# Nanobody replacements at a polyketide cyclase surface

The nanobody covered a mixed surface on a polyketide cyclase from Gammaproteobacteria. It took in a helical patch of phenylalanines and charged side chains, strands bearing isoleucines and an arginine, and several largely polar loops.

Target sequence: MKKILILSSLFTSLIFTTITAHATEPSIETSKVTSAKSEAIDKVSAQNKRIVTDFYEGVFLKHKVKEYADRYIGQQYIQHNPNVPDGKAPFVNFFTEKFQKNPQAKNEIKRAIAEGNLVVLHVHSTENEKDRGRAIVDIFRVENGKIVEHWDVIQNIPEQSKNTNTMF

Starting nanobody: QVQLVESGGGMVQPGGSLRLSCAASGFTSFGGSMSWVRRAPGKGPEWVSTIDLYYGTTDYADSVKGRFTISRDNAKNTLYLQMNSLKPEDTALYYCAKSETNSTTNFDYWGQGTQVTVSS

Modelled complex:
Amino acid sequence: MKKILILSSLFTSLIFTTITAHATEPSIETSKVTSAKSEAIDKVSAQNKRIVTDFYEGVFLKHKVKEYADRYIGQQYIQHNPNVPDGKAPFVNFFTEKFQKNPQAKNEIKRAIAEGNLVVLHVHSTENEKDRGRAIVDIFRVENGKIVEHWDVIQNIPEQSKNTNTMF
Amino acid sequence: QVQLVESGGGMVQPGGSLRLSCAASGFTSFGGSMSWVRRAPGKGPEWVSTIDLYYGTTDYADSVKGRFTISRDNAKNTLYLQMNSLKPEDTALYYCAKSETNSTTNFDYWGQGTQVTVSS
Repeated sequence: MKKILILSSLFTSLIFTTITAHATEPSIETSKVTSAKSEAIDKVSAQNKRIVTDFYEGVFLKHKVKEYADRYIGQQYIQHNPNVPDGKAPFVNFFTEKFQKNPQAKNEIKRAIAEGNLVVLHVHSTENEKDRGRAIVDIFRVENGKIVEHWDVIQNIPEQSKNTNTMF
Repeated sequence: QVQLVESGGGMVQPGGSLRLSCAASGFTSFGGSMSWVRRAPGKGPEWVSTIDLYYGTTDYADSVKGRFTISRDNAKNTLYLQMNSLKPEDTALYYCAKSETNSTTNFDYWGQGTQVTVSS
């Protein structure tokens, strides 16, 4: 009778150990892979956000157009603004001339969001201190540490608003 | 040398339409803005509409909103003002103007103007 009770305790221990070990391993392995992939995307996103932010401030706040365009714009610069040609040279020529003639012009980043190779900037653009300006969304694609593609969406800031919040 | 030459003015009855053109030459910049400004008899200049040459955004005086449309043909380097539902109050000399700084009150270059007369 006492030997049969020891066998019952061993069966309970084996069942508990086998069931617990088998149930948890696939979930942990899947969770680690998902977590590692998420962290890799976050690192790329953070790197690309720094690239685009440094470029943007160098051009639109410091007015160092050629210097920052040469540093950050790639061999390709695909332009989706229908008023602007593709390429680095049209970008450099336009903004160099603009800031020579309008040294008070600036584009101020209000928010920056990045996911992988895409960086989105929410921007307040003004020509001078008296200008209400424009709300701009600038979108950039980064490839191998270089800016290679651009889109924008622009809205004029109206004189009146139905709310008491700014557009930023 | 920047030159701006307006055309398309004329006489029209109230409720009619006209399209003004401004042929632009002599500038190599994509920068700043182009505007229509009008001068009614016995009055000072009144800003009518502006188009930004980089962003393509447009703006209008309250008196013309919904009736007038500014546009540009980049290939022809030509500015347009489509004027619909014209009123006697729209009678004026209409100027094409260019600003290097996107101003609506300070213009670097002016055309000679084209006359629009709205009368019965």

All structures and binding changes described here were computed from predicted interfaces, not measured. Numbering runs sequentially along each chain and follows no antibody scheme.

In the starting model, CDR1 met target F94, CDR2 stretched from target N81 and F95 to I154 and N156, and CDR3 lay against target K101, N102 and E127. Each variant was built on and compared with the best design so far, called the reference.

## F30W/T101I

Binder F30 in CDR1 rested on target F94, and binder T101 in CDR3 touched target N102. Next to the reference, the F30W/T101I variant was predicted to bind about equally well, and it was not kept.

W30 spread across target N83, V84, P85, P90 and F94, while I101 stayed on target N102. The wider footprint brought no net benefit, although opposing effects of the two replacements could not be excluded.

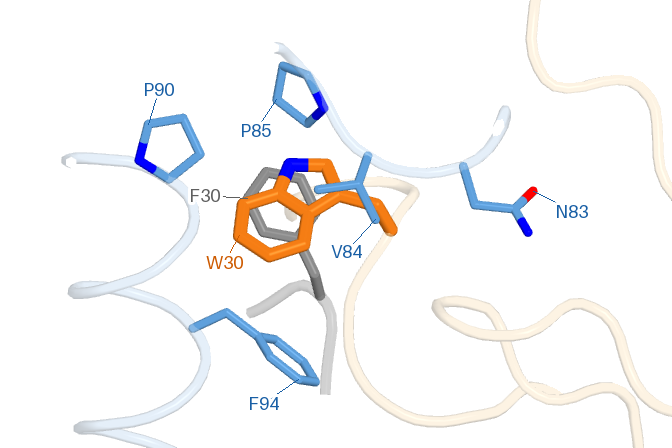
F30W beside target N83, V84, P85, P90 and F94, with the old side chain gray, the new one orange and target residues blue. Dashes in these pictures mark polar contacts in a single prediction; a bond that most other predictions lack is treated as absent in the text.

## G31L/T101I

This variant paired T101I, next to target N102, with a replacement of CDR1 G31, which only grazed target F94. Placed in the reference, G31L/T101I seemed highly favorable to predicted binding, and both replacements were carried forward.

L31 lay against target F94, E97, K98 and K101, and I101 kept its predecessor's partner. Leucine probably filled space that glycine had left between the aromatic ring and the aliphatic stems of the charged residues. This comparison alone could not divide the credit.

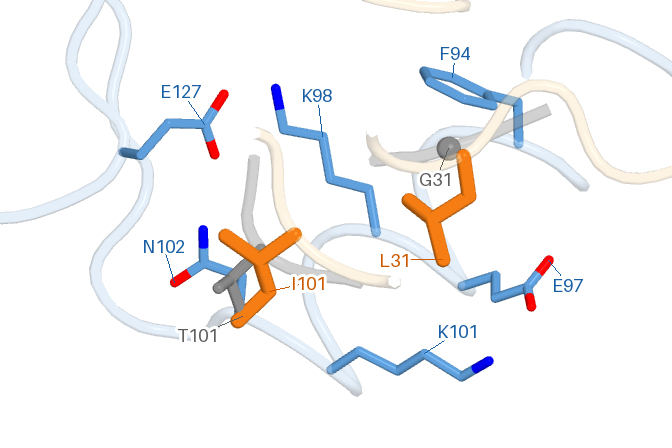
G31L/T101I with target F94, E97, K98, K101, N102 and E127.

## Y54L

In CDR2, Y54 nestled against target V84, F94 and F95 and made backbone hydrogen bonds with target N81 and N83. The predicted outcome of Y54L for engagement of the target was a loss, so tyrosine stayed.

L54 retained only the contact with target F94 and the bond to N83. Leucine apparently lacked the reach and flat face needed to span this hydrophobic patch.

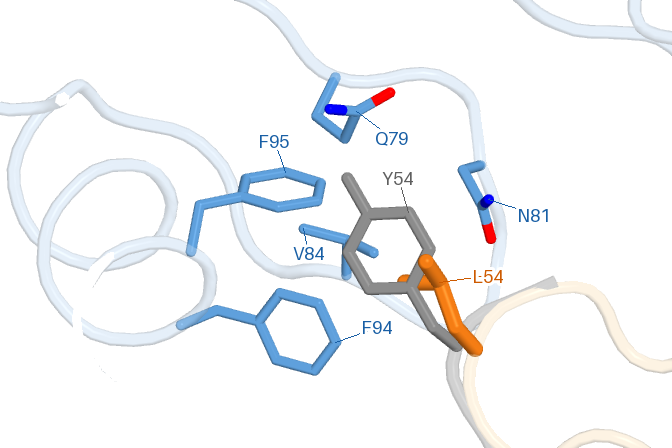
Y54L with target Q79, N81, V84, F94 and F95.

## D52L

Binder D52, also in CDR2, had no lasting contact with the target. D52L gave a better predicted binder and became the reference.

L52 leaned on target R134, and binder N102 gained hydrogen bonding to target E127. Although an acid might seem the natural partner for arginine, aspartate had formed no stable pair with it. Nonpolar packing along the arginine may have helped, as may the adjustment in CDR3.

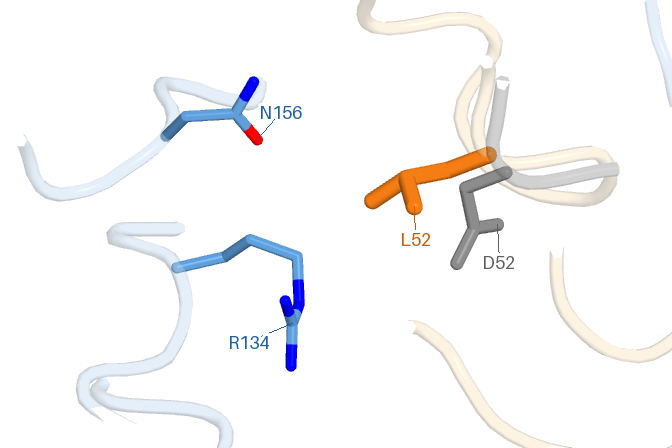
D52L with target R134 and N156.

## T58V

CDR2 residue T58 held target N156 through a backbone hydrogen bond. Compared with the reference, the T58V variant bound about as well in the model, and threonine was retained.

V58 made the same bond. Exchanging a hydroxyl for a methyl group presumably mattered little because the interaction did not depend on that side chain.

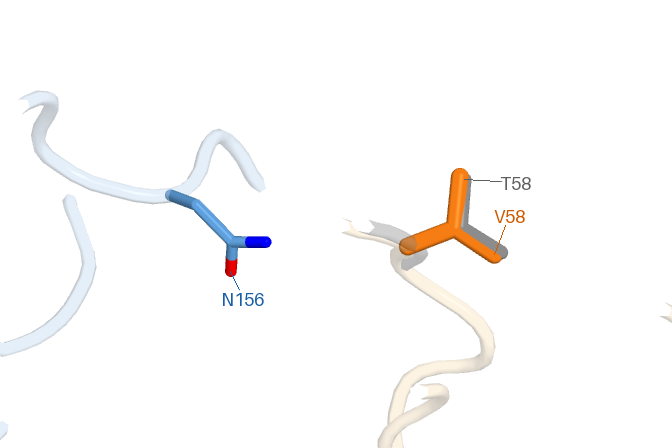
T58V with target N156.

## F30L

F30L exchanged the CDR1 ring resting on target F94 for a smaller, branched side chain. In the reference, this replacement appeared favorable to computed binding and was adopted.

L30 touched target N83 as well as F94, while binder Y55 lost its contact with target R134. Since tryptophan had covered more surface without evident benefit in its paired variant, fit probably mattered more than size here.

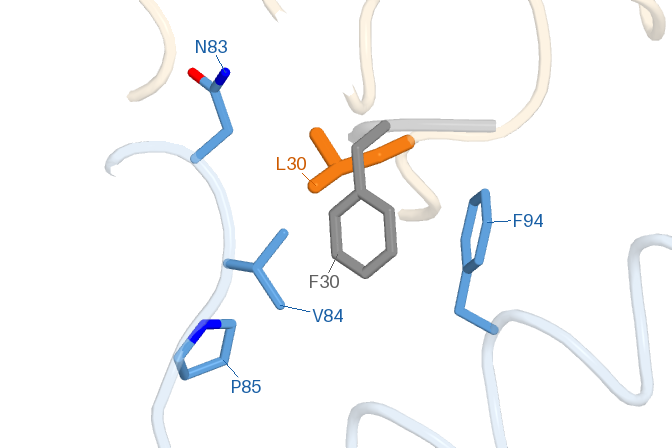
F30L with target N83, V84, P85 and F94.

## Y55F

Y55F removed the hydroxyl from a CDR2 ring that lay on target I136 and I154. Its modelled effect on target engagement was a loss, and the reference stood.

F55 kept both isoleucine contacts and even added a backbone hydrogen bond to target N83. The contacts therefore did not explain the preference for tyrosine.

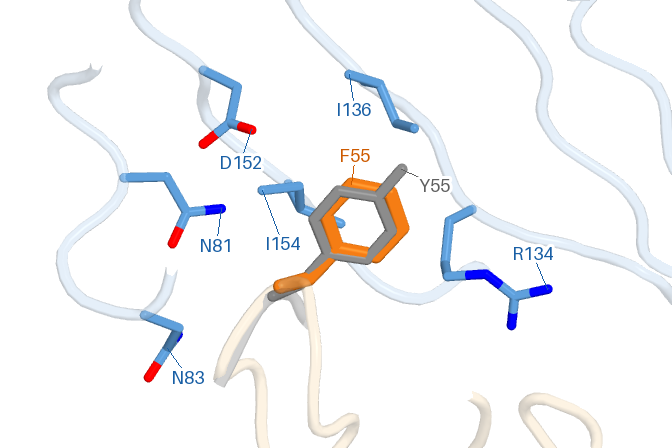
Y55F with target N81, N83, R134, I136, D152 and I154.

## L31F

Binder L31 sat among the helical target residues F94, E97, K98 and K101. L31F produced a far worse predicted binder and was set aside.

F31 touched the same residues, so no missing partner accounted for the drop. A larger, rigid ring may have fitted poorly in a space that accommodated leucine.

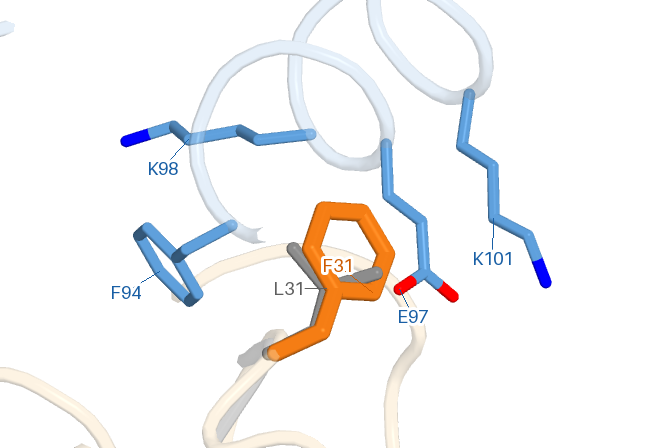
L31F with target F94, E97, K98 and K101.

## D59S

D59 in CDR2 only brushed target N156. Beside the reference, the D59S variant was expected to bind about equally well, and aspartate remained.

S59 was just as marginal a neighbor of target N156. The position seemed too peripheral for the lost charge to matter.

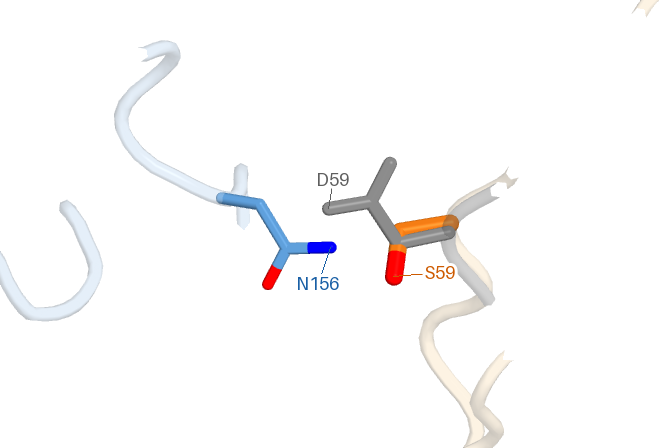
D59S with target N156.

## L31E

L31E put an acid where the CDR1 leucine met target F94, E97, K98 and K101. Introduced into the reference, it appeared highly unfavorable to predicted binding and was dropped.

The variant could not be placed reliably on the target, leaving its contacts unknown. Despite the nearby lysines, a carboxylate may have been costly to bury beside target F94 and the like-charged E97.

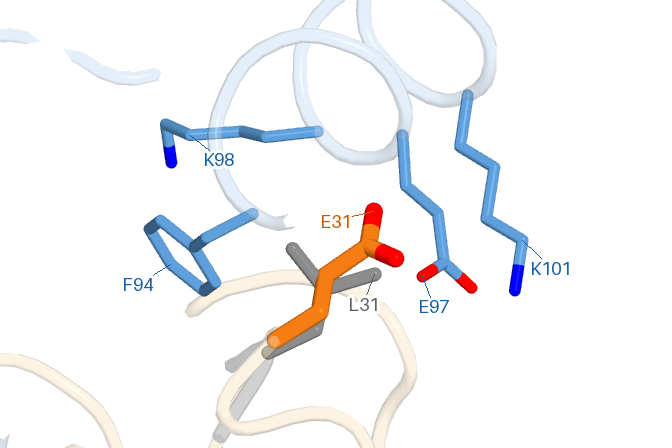
L31E with target F94, E97, K98 and K101.

## I101T

I101T restored the original CDR3 threonine where isoleucine now contacted target N102 and E127. The computed result for engagement was a loss, so isoleucine was kept.

T101 scarcely reached either residue, suggesting that the larger, nonpolar side chain packed more fully. This reversal isolated a benefit of I101 in the current reference. In F30W/T101I, that benefit may have been offset by tryptophan or may have required replacements not yet made.

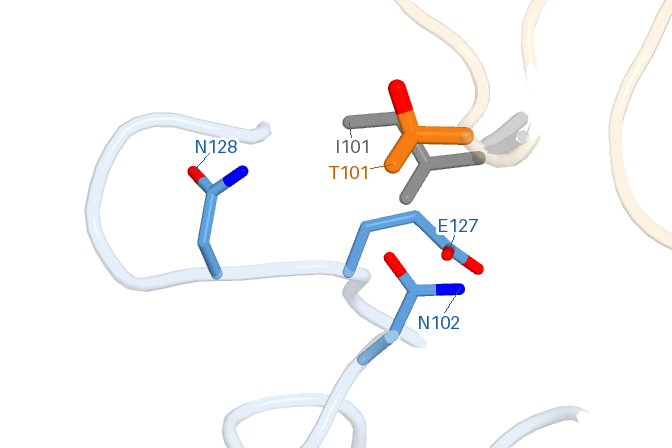
I101T with target N102, E127 and N128.

## N102Y

The binder's own N102, in CDR3, lay against target E127 and formed a backbone hydrogen bond with it. N102Y made a far worse binder in the prediction and was not retained.

Y102 reached target E127 and D131 but lost the bond. Binder L31 also parted from target F94, binder I101 left target E127, and binder Y54 lost its bond to target N81. The bulky ring probably disturbed the seating of all three CDRs.

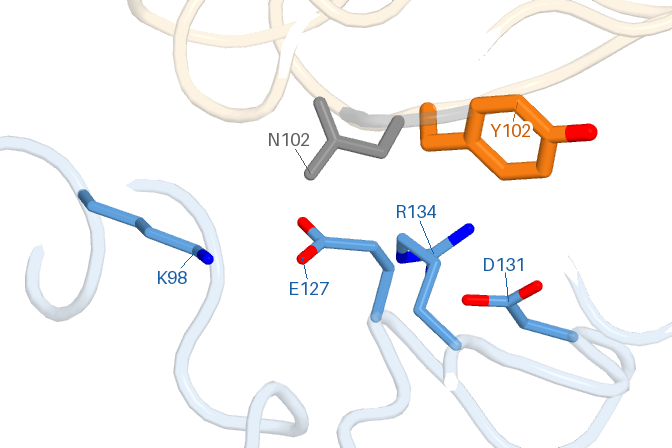
Binder N102Y with target K98, E127, D131 and R134.

## L30K/T57V

L30 in CDR1 touched target N83 and F94, while T57 in CDR2 rested on target I154. Relative to the reference, the L30K/T57V variant was predicted to bind far worse, and neither replacement was kept.

No dependable binding arrangement emerged. A charge beside target F94 was one plausible cause and loss of the threonine hydroxyl another, but neither replacement was tested alone.

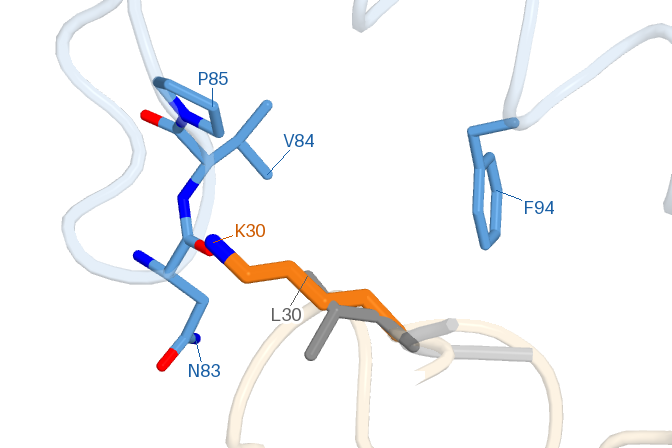
L30K with target N83, V84, P85 and F94, the variant overlaid on the reference pose.

## L31F/L52E

Binder L31 contacted target F94, E97, K98 and K101, and binder L52 lay along target R134. Together in the reference, L31F/L52E seemed strongly unfavorable to modelled binding, and both leucines stayed.

F31 kept the helical partners, but E52 found no stable contact, even with the arginine. Binder T57 gained a hydrogen bond to target N156, while target E127 lost its packing with binder I101 and its backbone bond with binder N102. Because L31F alone had caused a large predicted loss, the cost of L52E remained uncertain.

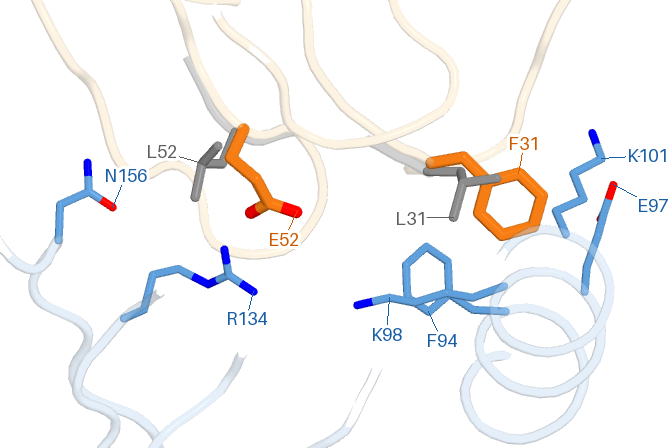
L31F/L52E with target F94, E97, K98, K101, R134 and N156.

## L31R/Y54L

Binder L31 and Y54 shared target F94, with L31 also touching the charged helical residues and Y54 engaging target N81, N83, V84 and F95. The predicted consequence of L31R/Y54L for engagement was a large loss, and the reference was unchanged.

The model gave no trustworthy placement. Y54L had already been unfavorable alone, and arginine may have added crowding or repulsion near target K98 and K101.

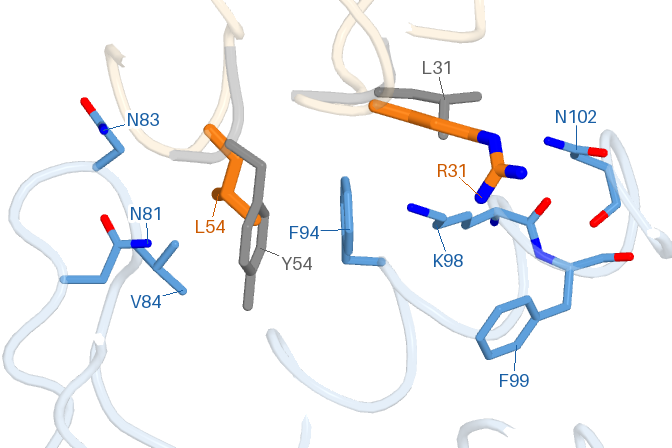
L31R/Y54L with target N81, N83, V84, F94, K98, F99 and N102, the variant overlaid on the reference pose.

## L52P/L53P

In CDR2, L52 contacted target R134 and L53 only skimmed target N83. L52P/L53P yielded a far worse predicted binder and was discarded.

The nanobody shifted, leaving P52 without a steady partner and P53 against target F94. Binder L30 moved from target N83 to N93 and a backbone bond with E97. Binder Y54 gained target P85 but lost F95 and its bond to N83. Consecutive prolines restrict the backbone and probably reshaped the loop, though their separate effects were unknown.

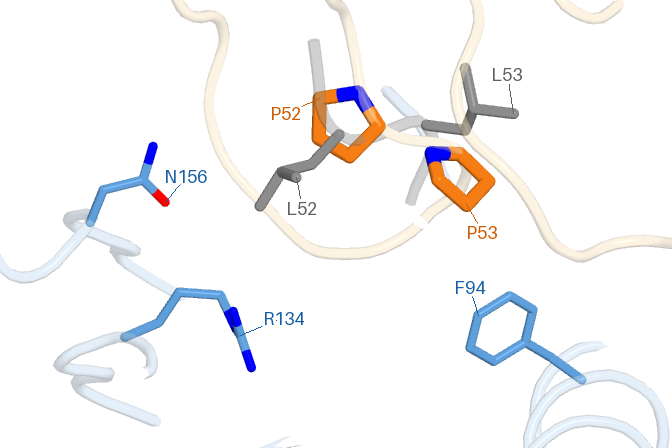
L52P/L53P with target F94, R134 and N156.

## F30L/G31L/D52L/T101I

The best design overall carried F30L/G31L/D52L/T101I and was predicted to bind far better than the starting nanobody.

Final sequence: QVQLVESGGGMVQPGGSLRLSCAASGFTSLLGSMSWVRRAPGKGPEWVSTILLYYGTTDYADSVKGRFTISRDNAKNTLYLQMNSLKPEDTALYYCAKSEINSTTNFDYWGQGTQVTVSS

Its confidently modelled interface also included a hydrogen bond from framework N74 to target N83 and a salt bridge from binder E100 to target K101. Neither binder position was varied.

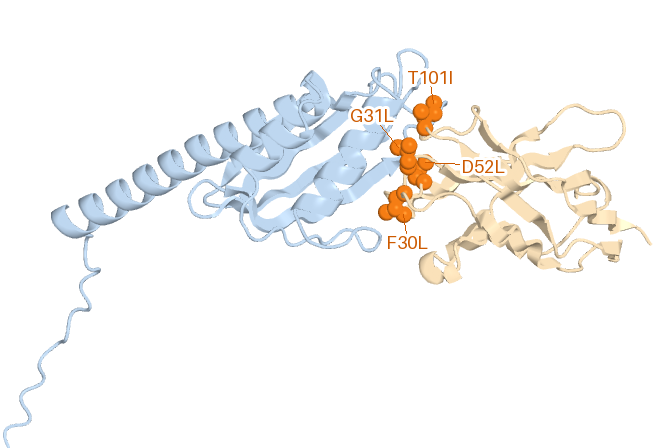
The final complex, with the target pale blue, the binder pale orange and side chains that differ from the start as orange spheres.

Around target F94, the predictions favored leucines at binder positions 30 and 31 and tyrosine at 54, which also bonded to the neighboring loop. Over the strands, they favored leucine at 52 against target R134 and tyrosine at 55 on target I136 and I154. Near target E127, they preferred isoleucine at binder position 101 and the compact asparagine at 102. Binder positions 58 and 59 tolerated the replacements tried.

The predictions argued against phenylalanine or glutamate at 31, tyrosine at 102, and the tested replacements of Y54 and Y55. Paired variants also cast doubt on charges at 30 and 52, arginine at 31 and prolines at 52 and 53. Overall, the modelled surface favored medium-sized aliphatic side chains fitted around the CDR2 tyrosines, with the backbone hydrogen bonds of CDR2 and CDR3 left intact.